Variants of a minibinder against a Bacilli tyrosine-protein phosphatase

The starting design is a 63-residue minibinder that rests two helices and a trailing loop against its target, a tyrosine-protein phosphatase from Bacilli.

Target sequence: MVMVDLHCHLLPGIDDGSKNMEISLRLASEAVENGVTHALLTPHHLNGRYVNHKQDVIKLTNEFREQLKAHQIPLTVFPGQEVRINGQLIEALDRDDILFADEDNRYLMLEFPDNDVPHYTNQMVFELQQRGIVPVIVHPERNTKIMEQPDLLYQLLQKGCLSQITASSYVGTFGRKVEDFSRQLIKNGQGYLFASDAHNLPGRKYEMSQAFEKLSQEFSPDLAKRYGANARAIINGENVPMNEVQPLKKKKHFLWW

Starting design: MTFKEENRQRRKERKKRNPKRQKEMEAAIAATTDPAELERLKLELEAFLDRYDLVYDEDDEDD

Predicted complex (target, then binder):
């Protein structure tokens, strides 16, 4: 069984995730217990608070891999980044300071601010696509602007972006509103994969297996297999089939007369 | 060309490319004496080898 987690904050001491190696190893053990076999380690990069340069992430990932082996934790790890969309992103690409999900530099794990989709987003996506890059929009169900204006995500997906839904969002850990929104995204073809977004033991835990089981039950086993295959294709630099996306229907609070 | 056919072709190209790329990286390491550059090259080779065997499940769709 191969389960790929493309979004987690397990590297010690470099962002708001794990504080030290002891916590990092506990998180890795919990990932393995939850069924995760391969993880892209995605510290925050260029989000206004954290800067985690490509070479620093590679070096720390190698150190973490040695620690995993020493503690007999069977988790395969790869260096990556959760890159905040910003006006300097193309410059960062040009100076080789961006880690992708895959070896061929095709898939970029791209984060928006928690409460905004910046006005330059469409132009940035176009520029990334001109370079052969496919943006993977992380946790759009946790973005309050997207929740208020879901057509923002719909239009990005129509343009060729992918989306990563947080496992805990779909299983209800972040509350019913986020769970319901996650379900609506999935129902309308606007989800492609699950990831943990694990940070530390309290508050953001591993629920990957629970999300896949719920997806299989609420929708179908074939859709759950598709989500797993999409994550494997991304980490391998392979093509992901594009969904037929539909817009979300407007929620009516009450009928008017 | 279908999505499955395209991915099958990508896998074939990678199987041809990976051994050649590994030899090139190993040769660059062997030719390098600067300690900082040598460390950088070795880290790059390790990262490349971690992805050398592609990540597949037996339940992946038919090739």
């Amino acid at each position: 069984m191969v389960m790929v987690d493309l979004h987690c904050h397990l590297l010690p001491g470099i962002d708001d995730g794990s504080k030290n190696m002891e916590i990092s190893l506990r998180l890795a053990s919990e990932a393995v217990e939850n069924g995760v076999t391969h993880a892209l380690l995605t510290p925050h990069h260029l989000n206004g608070r954290y800067v985690n340069h490509k070479q620093d992430v590679i070096k720390l990932t190698n150190e973490f891999r040695e620690q995993l082996k020493a503690h007999q934790i069977p988790l395969t790890v790869f260096p990556g980044q959760e890159v905040r969309i910003n006006g300097q992103l193309i410059e960062a690409l040009d100076r080789d300071d961006i880690l992708f999900a895959d070896e061929d530099n095709r898939y970029l794990m791209l984060e928006f601010p928690d409460n905004d989709v910046p006005h330059y987003t469409n132009q940035m996506v176009f520029e990334l696509q001109q370079r052969g890059i496919v943006p993977v929009i992380v946790h759009p169900e946790r973005n309050t602007k997207i929740m208020e204006q879901p057509d923002l995500l719909y239009q990005l997906l129509q343009k060729g972006c992918l989306s990563q839904i947080t496992a805990s969002s779909y299983v209800g850990t972040f509350g019913r509103k986020v769970e319901d929104f996650s379900r609506q995204l999935i129902k309308n073809g606007q989800g492609y994969l699950f990831a943990s977004d694990a940070h530390n033991l309290p508050g953001r835990k591993y629920e990957m297996s629970q999300a896949f089981e719920k997806l299989s039950q609420e929708f179908s086993p074939d859709l759950a297999k598709r989500y797993g295959a999409n994550a494997r294709a991304i980490i391998n630099g392979e093509n992901v089939p594009m969904n037929e996306v539909q817009p979300l229907k407007k929620k009516k609070h009450f009928l008017w007369w | 060309m279908t999505f499955k056919e395209e991915n099958r072709q990508r896998r074939k190209e990678r199987k041809k490319r990976n051994p050649k790329r590994q030899k090139e990286m190993e040769a660059a390491i062997a030719a390098t004496t600067d300690p900082a550059e040598l460390e950088r090259l070795k880290l790059e080779l390790e990262a490349f080898l971690d992805r050398y065997d592609l990540v597949y499940d037996e339940d992946d769709e038919d090739d």

The binder's first helix lies along target loops around E103 and E238. Its second helix runs past target K59, N62 and R65 toward F78, and the trailing loop meets target H38, R232, I235 and N236. All structures and outcomes here come from computational predictions assessed at the interface, not from measurements. Each variant is built on and compared with the template, meaning the best design so far, and swaps always name binder residues.

The variant with F3Y, R10H and R14K, all in the first helix, is predicted to be affinity-neutral. Y3 keeps the contact with target P241 and adds a hydrogen bond to R226. H10 gives up an approach to the target's like-charged R106 and hydrogen bonds to D104. K14 retains salt bridges to target E103 and D104 but loses a bond to the N236 backbone. Gains and losses may cancel, and the template stays.

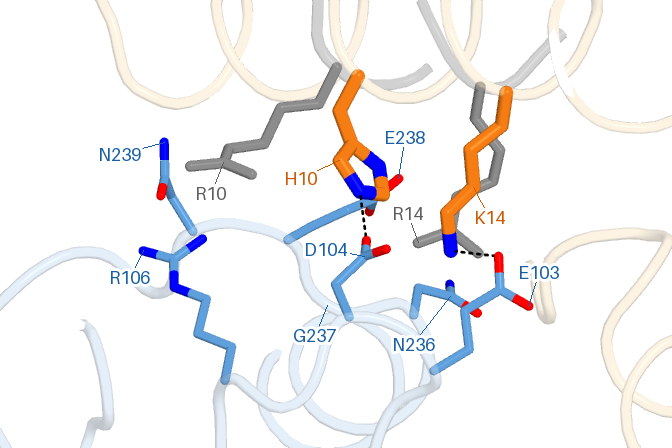
R10H and R14K, with old side chains in gray, new ones in orange and target residues, including E103, D104 and R106, in blue. Here and below, any dashes link polar atoms that lie close in one sampled model; the text follows the consensus of the predictions, so the two can differ.

From what the model says, combining N7H, R51Y and Y56H likely diminishes binding greatly. In the template, first-helix N7 and loop residue Y56 both touch target E238, while second-helix R51 lies against target F78, D102 and E103. The variant cannot be placed reliably, so its contacts are unknown and no single swap can be blamed.

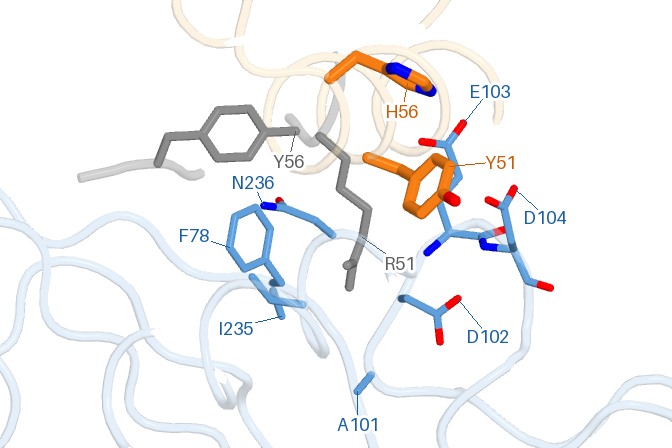
R51Y and Y56H laid onto the template's pose, near target F78, E103 and N236.

After R51Q alone, the binder is expected to hold the target more loosely than the template does. Besides its packing, the arginine hydrogen bonds to the backbone of target A101 and I235. The variant's placement is uncertain, but a shorter, uncharged glutamine plausibly cannot reproduce that arrangement.

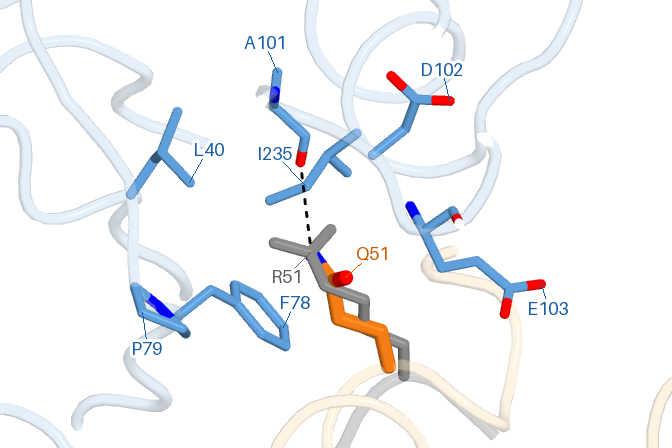
R51Q among target F78, A101, E103 and I235.

In the trailing loop, V55E is computed to be an affinity-reducing change. The valine nestles against target H38, F78 and I235, and its backbone hydrogen bonds to N236. No dependable pose emerges with glutamate, whose charge probably suits this largely nonpolar patch poorly.

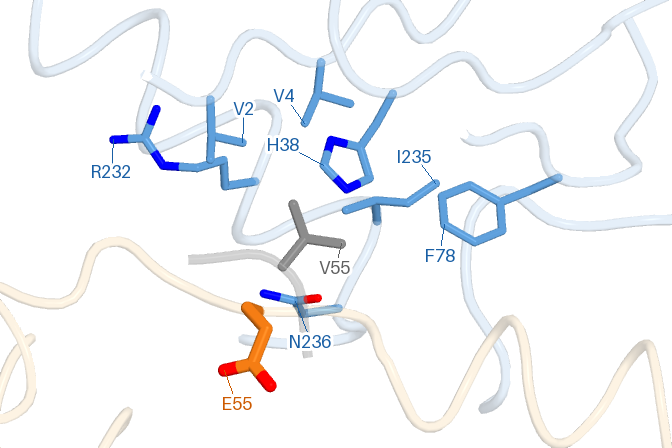
V55E laid onto the template's pose, beside target H38, F78 and I235.

The model suggests that R11K, in the first helix, likely weakens binding. R11 rests against target E238 and forms a salt bridge with it, whereas the variant has no clear docked position. Lysine keeps the charge, so the reach or shape of arginine's flat guanidinium group may be what matters.

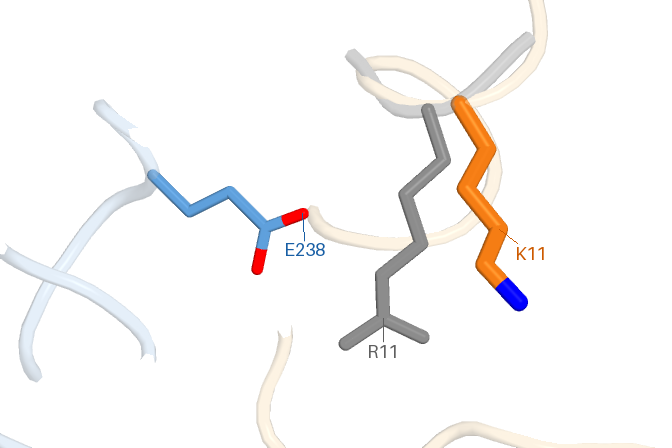
R11K laid onto the template's pose, opposite target E238.

After L54R, the binder is predicted to hold on far more tightly than the template does. The leucine, in the trailing loop, touches only target N236. Arginine keeps that contact and adds a salt bridge to E238, which seems to outweigh losses elsewhere: the links from binder R14, Y56 and D57 to target D104, E238 and R232, respectively. This variant becomes the template.

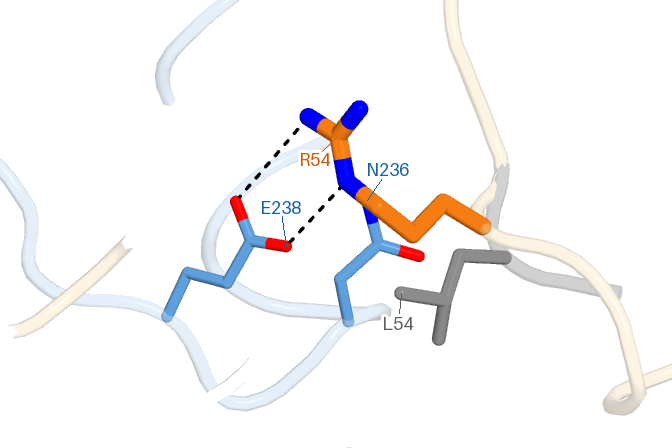
L54R beside target N236 and E238.

In the modelled complex, D50A is an affinity-enhancing change. This second-helix aspartate forms a salt bridge with target R65 and touches T76, while alanine simply rests against R65. Binder R10 and R14 gain hydrogen bonds to target N239 and N236, and binder E39 pairs with target K59 as binder E46 parts from target K69. A small, helix-favoring residue may be worth more here than a salt bridge that requires stripping water from a carboxylate. D50A is carried forward.

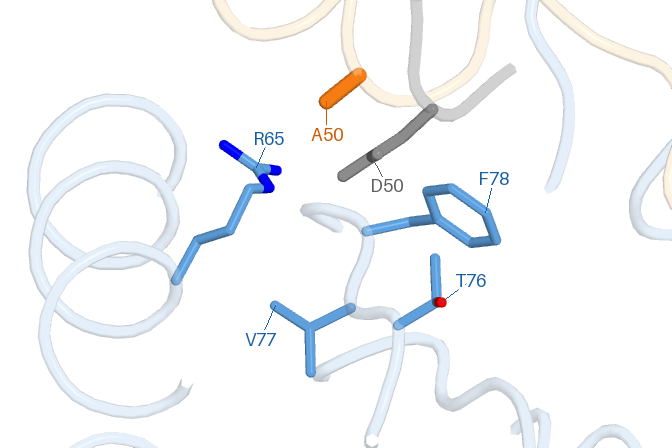
D50A near target R65, T76 and F78.

According to the model, E46Q likely has no real effect on binding. The second-helix glutamate touches target N62 and sits near the like-charged E66. Glutamine removes that charge and adds a hydrogen bond to N62. Both changes look helpful, so the contacts do not explain the result, and the swap is not kept.

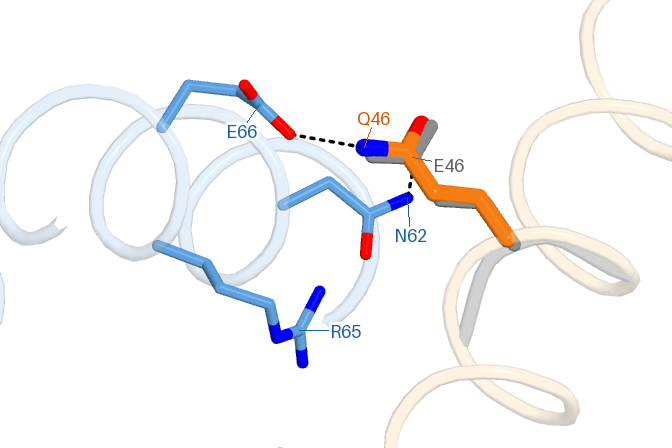
E46Q beside target N62, R65 and E66.

With E6F, R51K and R54V together, the binder's computed grip is far looser than the template's. The swaps replace E6, which hydrogen bonds to target N239, and two arginines that pair with target E103 and E238 in this template. The model finds no trustworthy pose. Losing the arginines is a plausible cause, though the three effects cannot be separated.

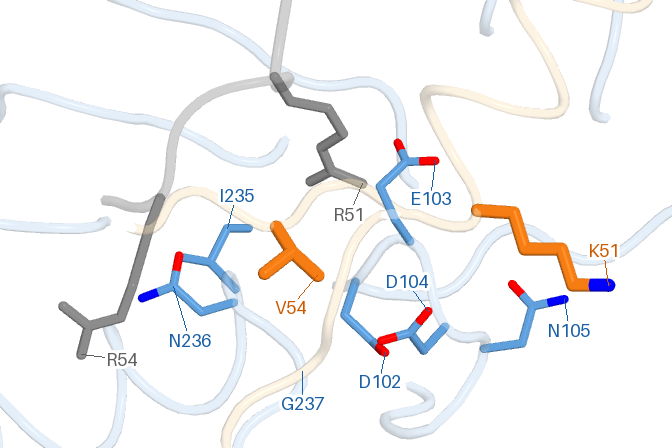
R51K and R54V laid onto the template's pose, near target E103, I235 and N236.

R11K, now made on the template carrying L54R and D50A, is predicted to reduce affinity sharply. The salt bridge to target E238 disappears, and lysine finds no lasting partner. Nearby, binder E6 loses its bond to target N239, and binder F3 trades target N239 and V240 for A229. This suggests that R11 helps position the first helix.

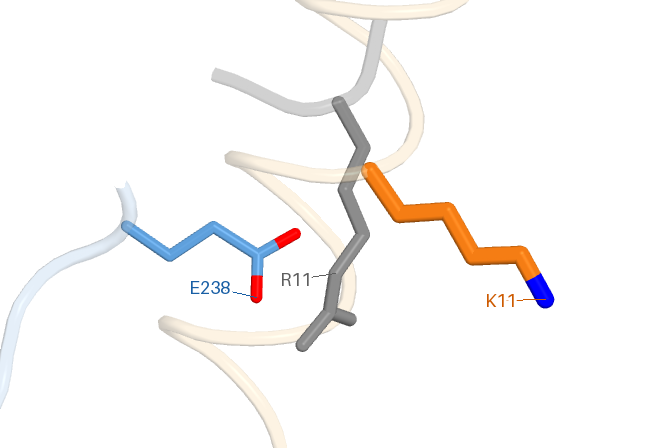
R11K opposite target E238.

From what the model says, the combination of F3Y, E6K and L43N likely enhances binding. Y3 hydrogen bonds to target R226, K6 only grazes target N239 where E6 bonded to it, and N43 keeps leucine's contacts with target K59 and N62. Binder N7 gains a hydrogen bond to target N239, while binder R10 leaves that residue for a salt bridge with target D104. The first helix may settle better, but no swap earns the credit alone, and F3Y also appears in the earlier neutral variant. All three enter the template.

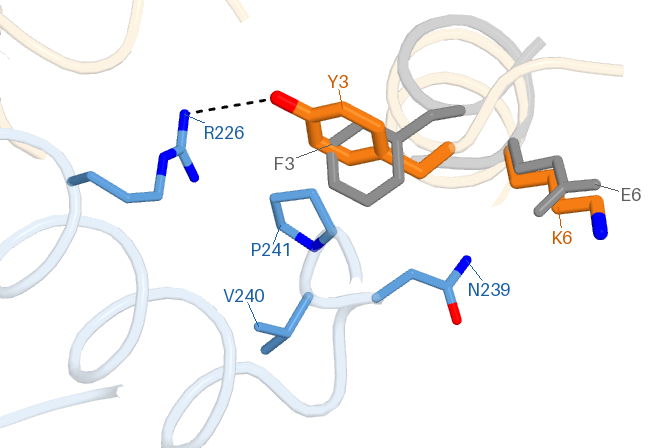
F3Y and E6K near target R226, N239 and P241.

After R40N, the binder is expected to hold on about as tightly as the template does. Both side chains lean from the second helix onto target Q55, a contact that apparently needs neither arginine's length nor its charge. Binder F48 picks up a contact with target E103, but the template is unchanged.

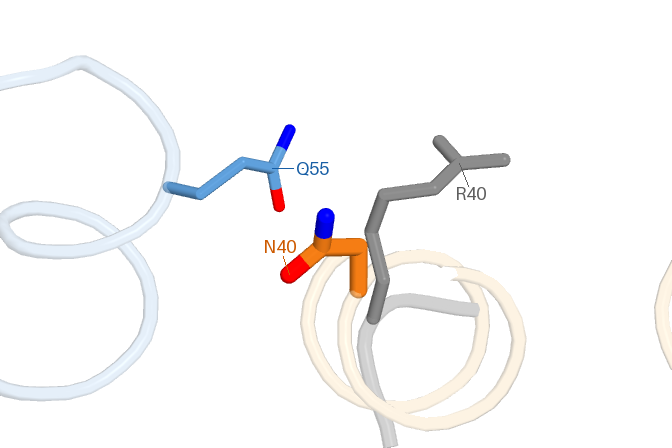
R40N beside target Q55.

The variant with Q9E, E46K and D59E is affinity-neutral in the model. Binder position 9 has no persistent contact either way. K46 still touches target N62 without the like-charge approach to E66. In the loop, where D59 only brushes target K225 and R232, E59 leans on the former and forms a salt bridge with the latter. These apparent gains leave the outcome unexplained, and none of the swaps is kept.

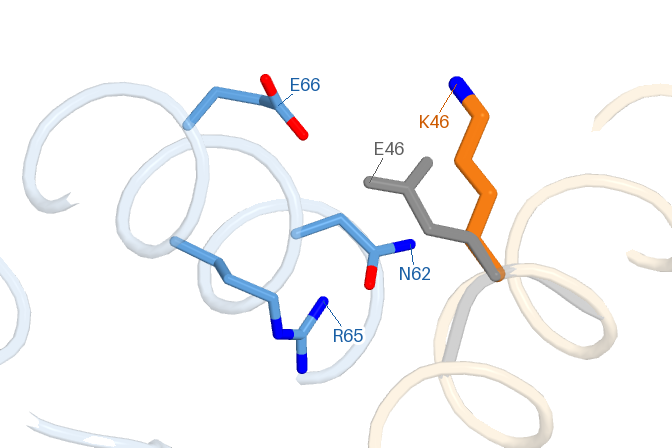
E46K beside target N62, R65 and E66.

The prediction for R11K, N43M and R54N together is a large loss of binding. M43 makes the same contacts as the asparagine. K11 still touches target E238 and N54 still touches target N236, but both positions lose their salt bridges to E238. That is the likeliest cause, consistent with R11K alone, although the share owed to R54N is unknown.

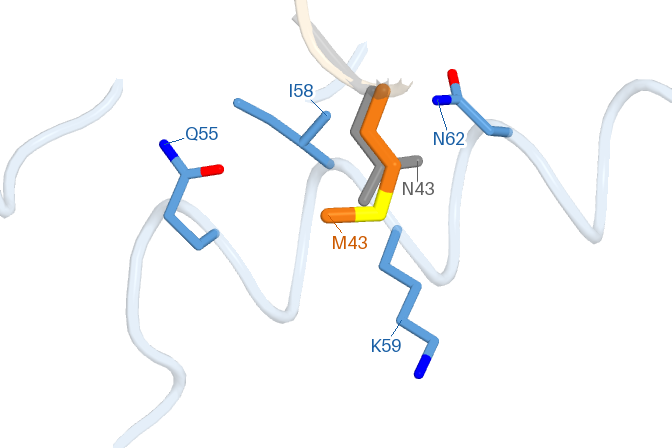
N43M among target Q55, I58, K59 and N62.

After N43Q, R54K and D57Q, the modelled binder holds on more loosely than the template. Q43 adds a hydrogen bond to target N62. K54 leaves target N236 and E238 to pair with E103, and Q57 stays against target V2 and R232 but loses the bond to the V2 backbone. Binder E39 also loses its salt bridge to target K59. Weaker anchoring of the loop may be responsible, but no swap is isolated.

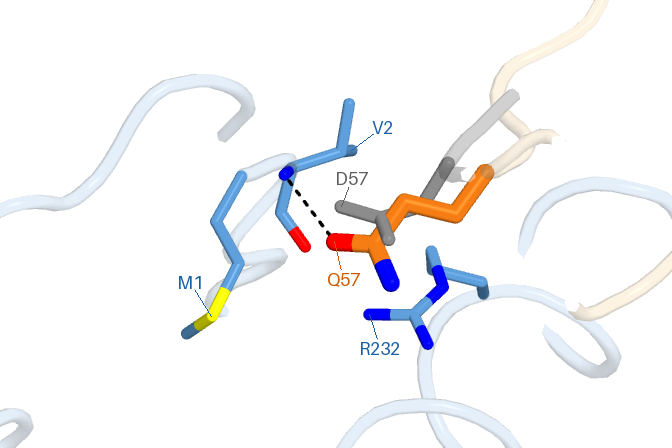
D57Q near target M1, V2 and R232.

R51E is predicted to be an affinity-reducing change. Glutamate gives up the packing against target F78 and the bonds to the A101 and I235 backbone, and it puts a negative charge beside target E103. Binder R54 also loses its packing against the target. Repulsion may contribute, but since neutral glutamine fares poorly too, the missing arginine contacts probably matter in themselves.

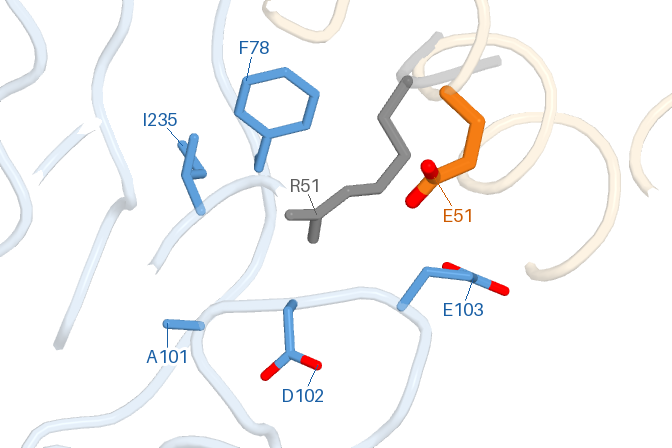
R51E among target F78, A101, E103 and I235.

By the model's account, combining R40K, E46K and R51F likely diminishes binding. The lysines preserve the contacts with target Q55 and N62. F51 lies against target F78, A101 and E103, but its ring cannot make arginine's hydrogen bonds to the target backbone. Since binder positions 40 and 46 tolerate other swaps, R51F is the main suspect, which would mean that packing alone is not enough here.

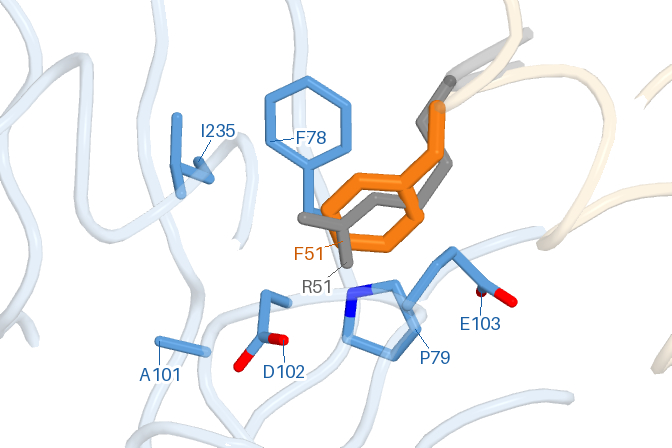
R51F among target F78, A101, E103 and I235.

The best design overall carries F3Y, E6K, L43N, D50A and L54R, and is predicted to bind far better than the starting design.

Final design: MTYKEKNRQRRKERKKRNPKRQKEMEAAIAATTDPAELERLKNELEAFLARYDRVYDEDDEDD

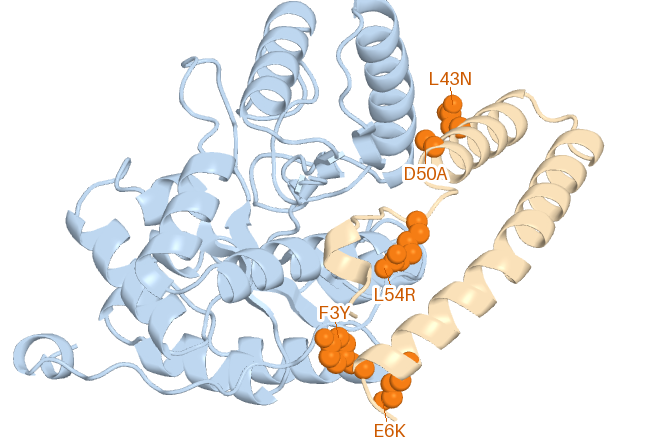
The whole final complex, with the target in pale blue, the binder in pale orange and side chains that differ from the start as orange spheres.

Against this target, the predictions favor arginines at binder positions 11, 51 and 54. R11 and R54 form salt bridges with target E238, while R51 combines packing on target F78 with hydrogen bonds to the backbone of A101 and I235. They also favor a nonpolar side chain such as valine at binder position 55, against target H38, F78 and I235, and a small alanine over aspartate at position 50. Binder Y3, K6 and N43 are supported only as a group, and positions 40 and 46 appear to accept different polar residues. The predictions argue against glutamate at 51 or 55, against giving up arginine's hydrogen bonds at 51 for aromatic bulk, and against treating lysine as a stand-in for arginine, most clearly at position 11.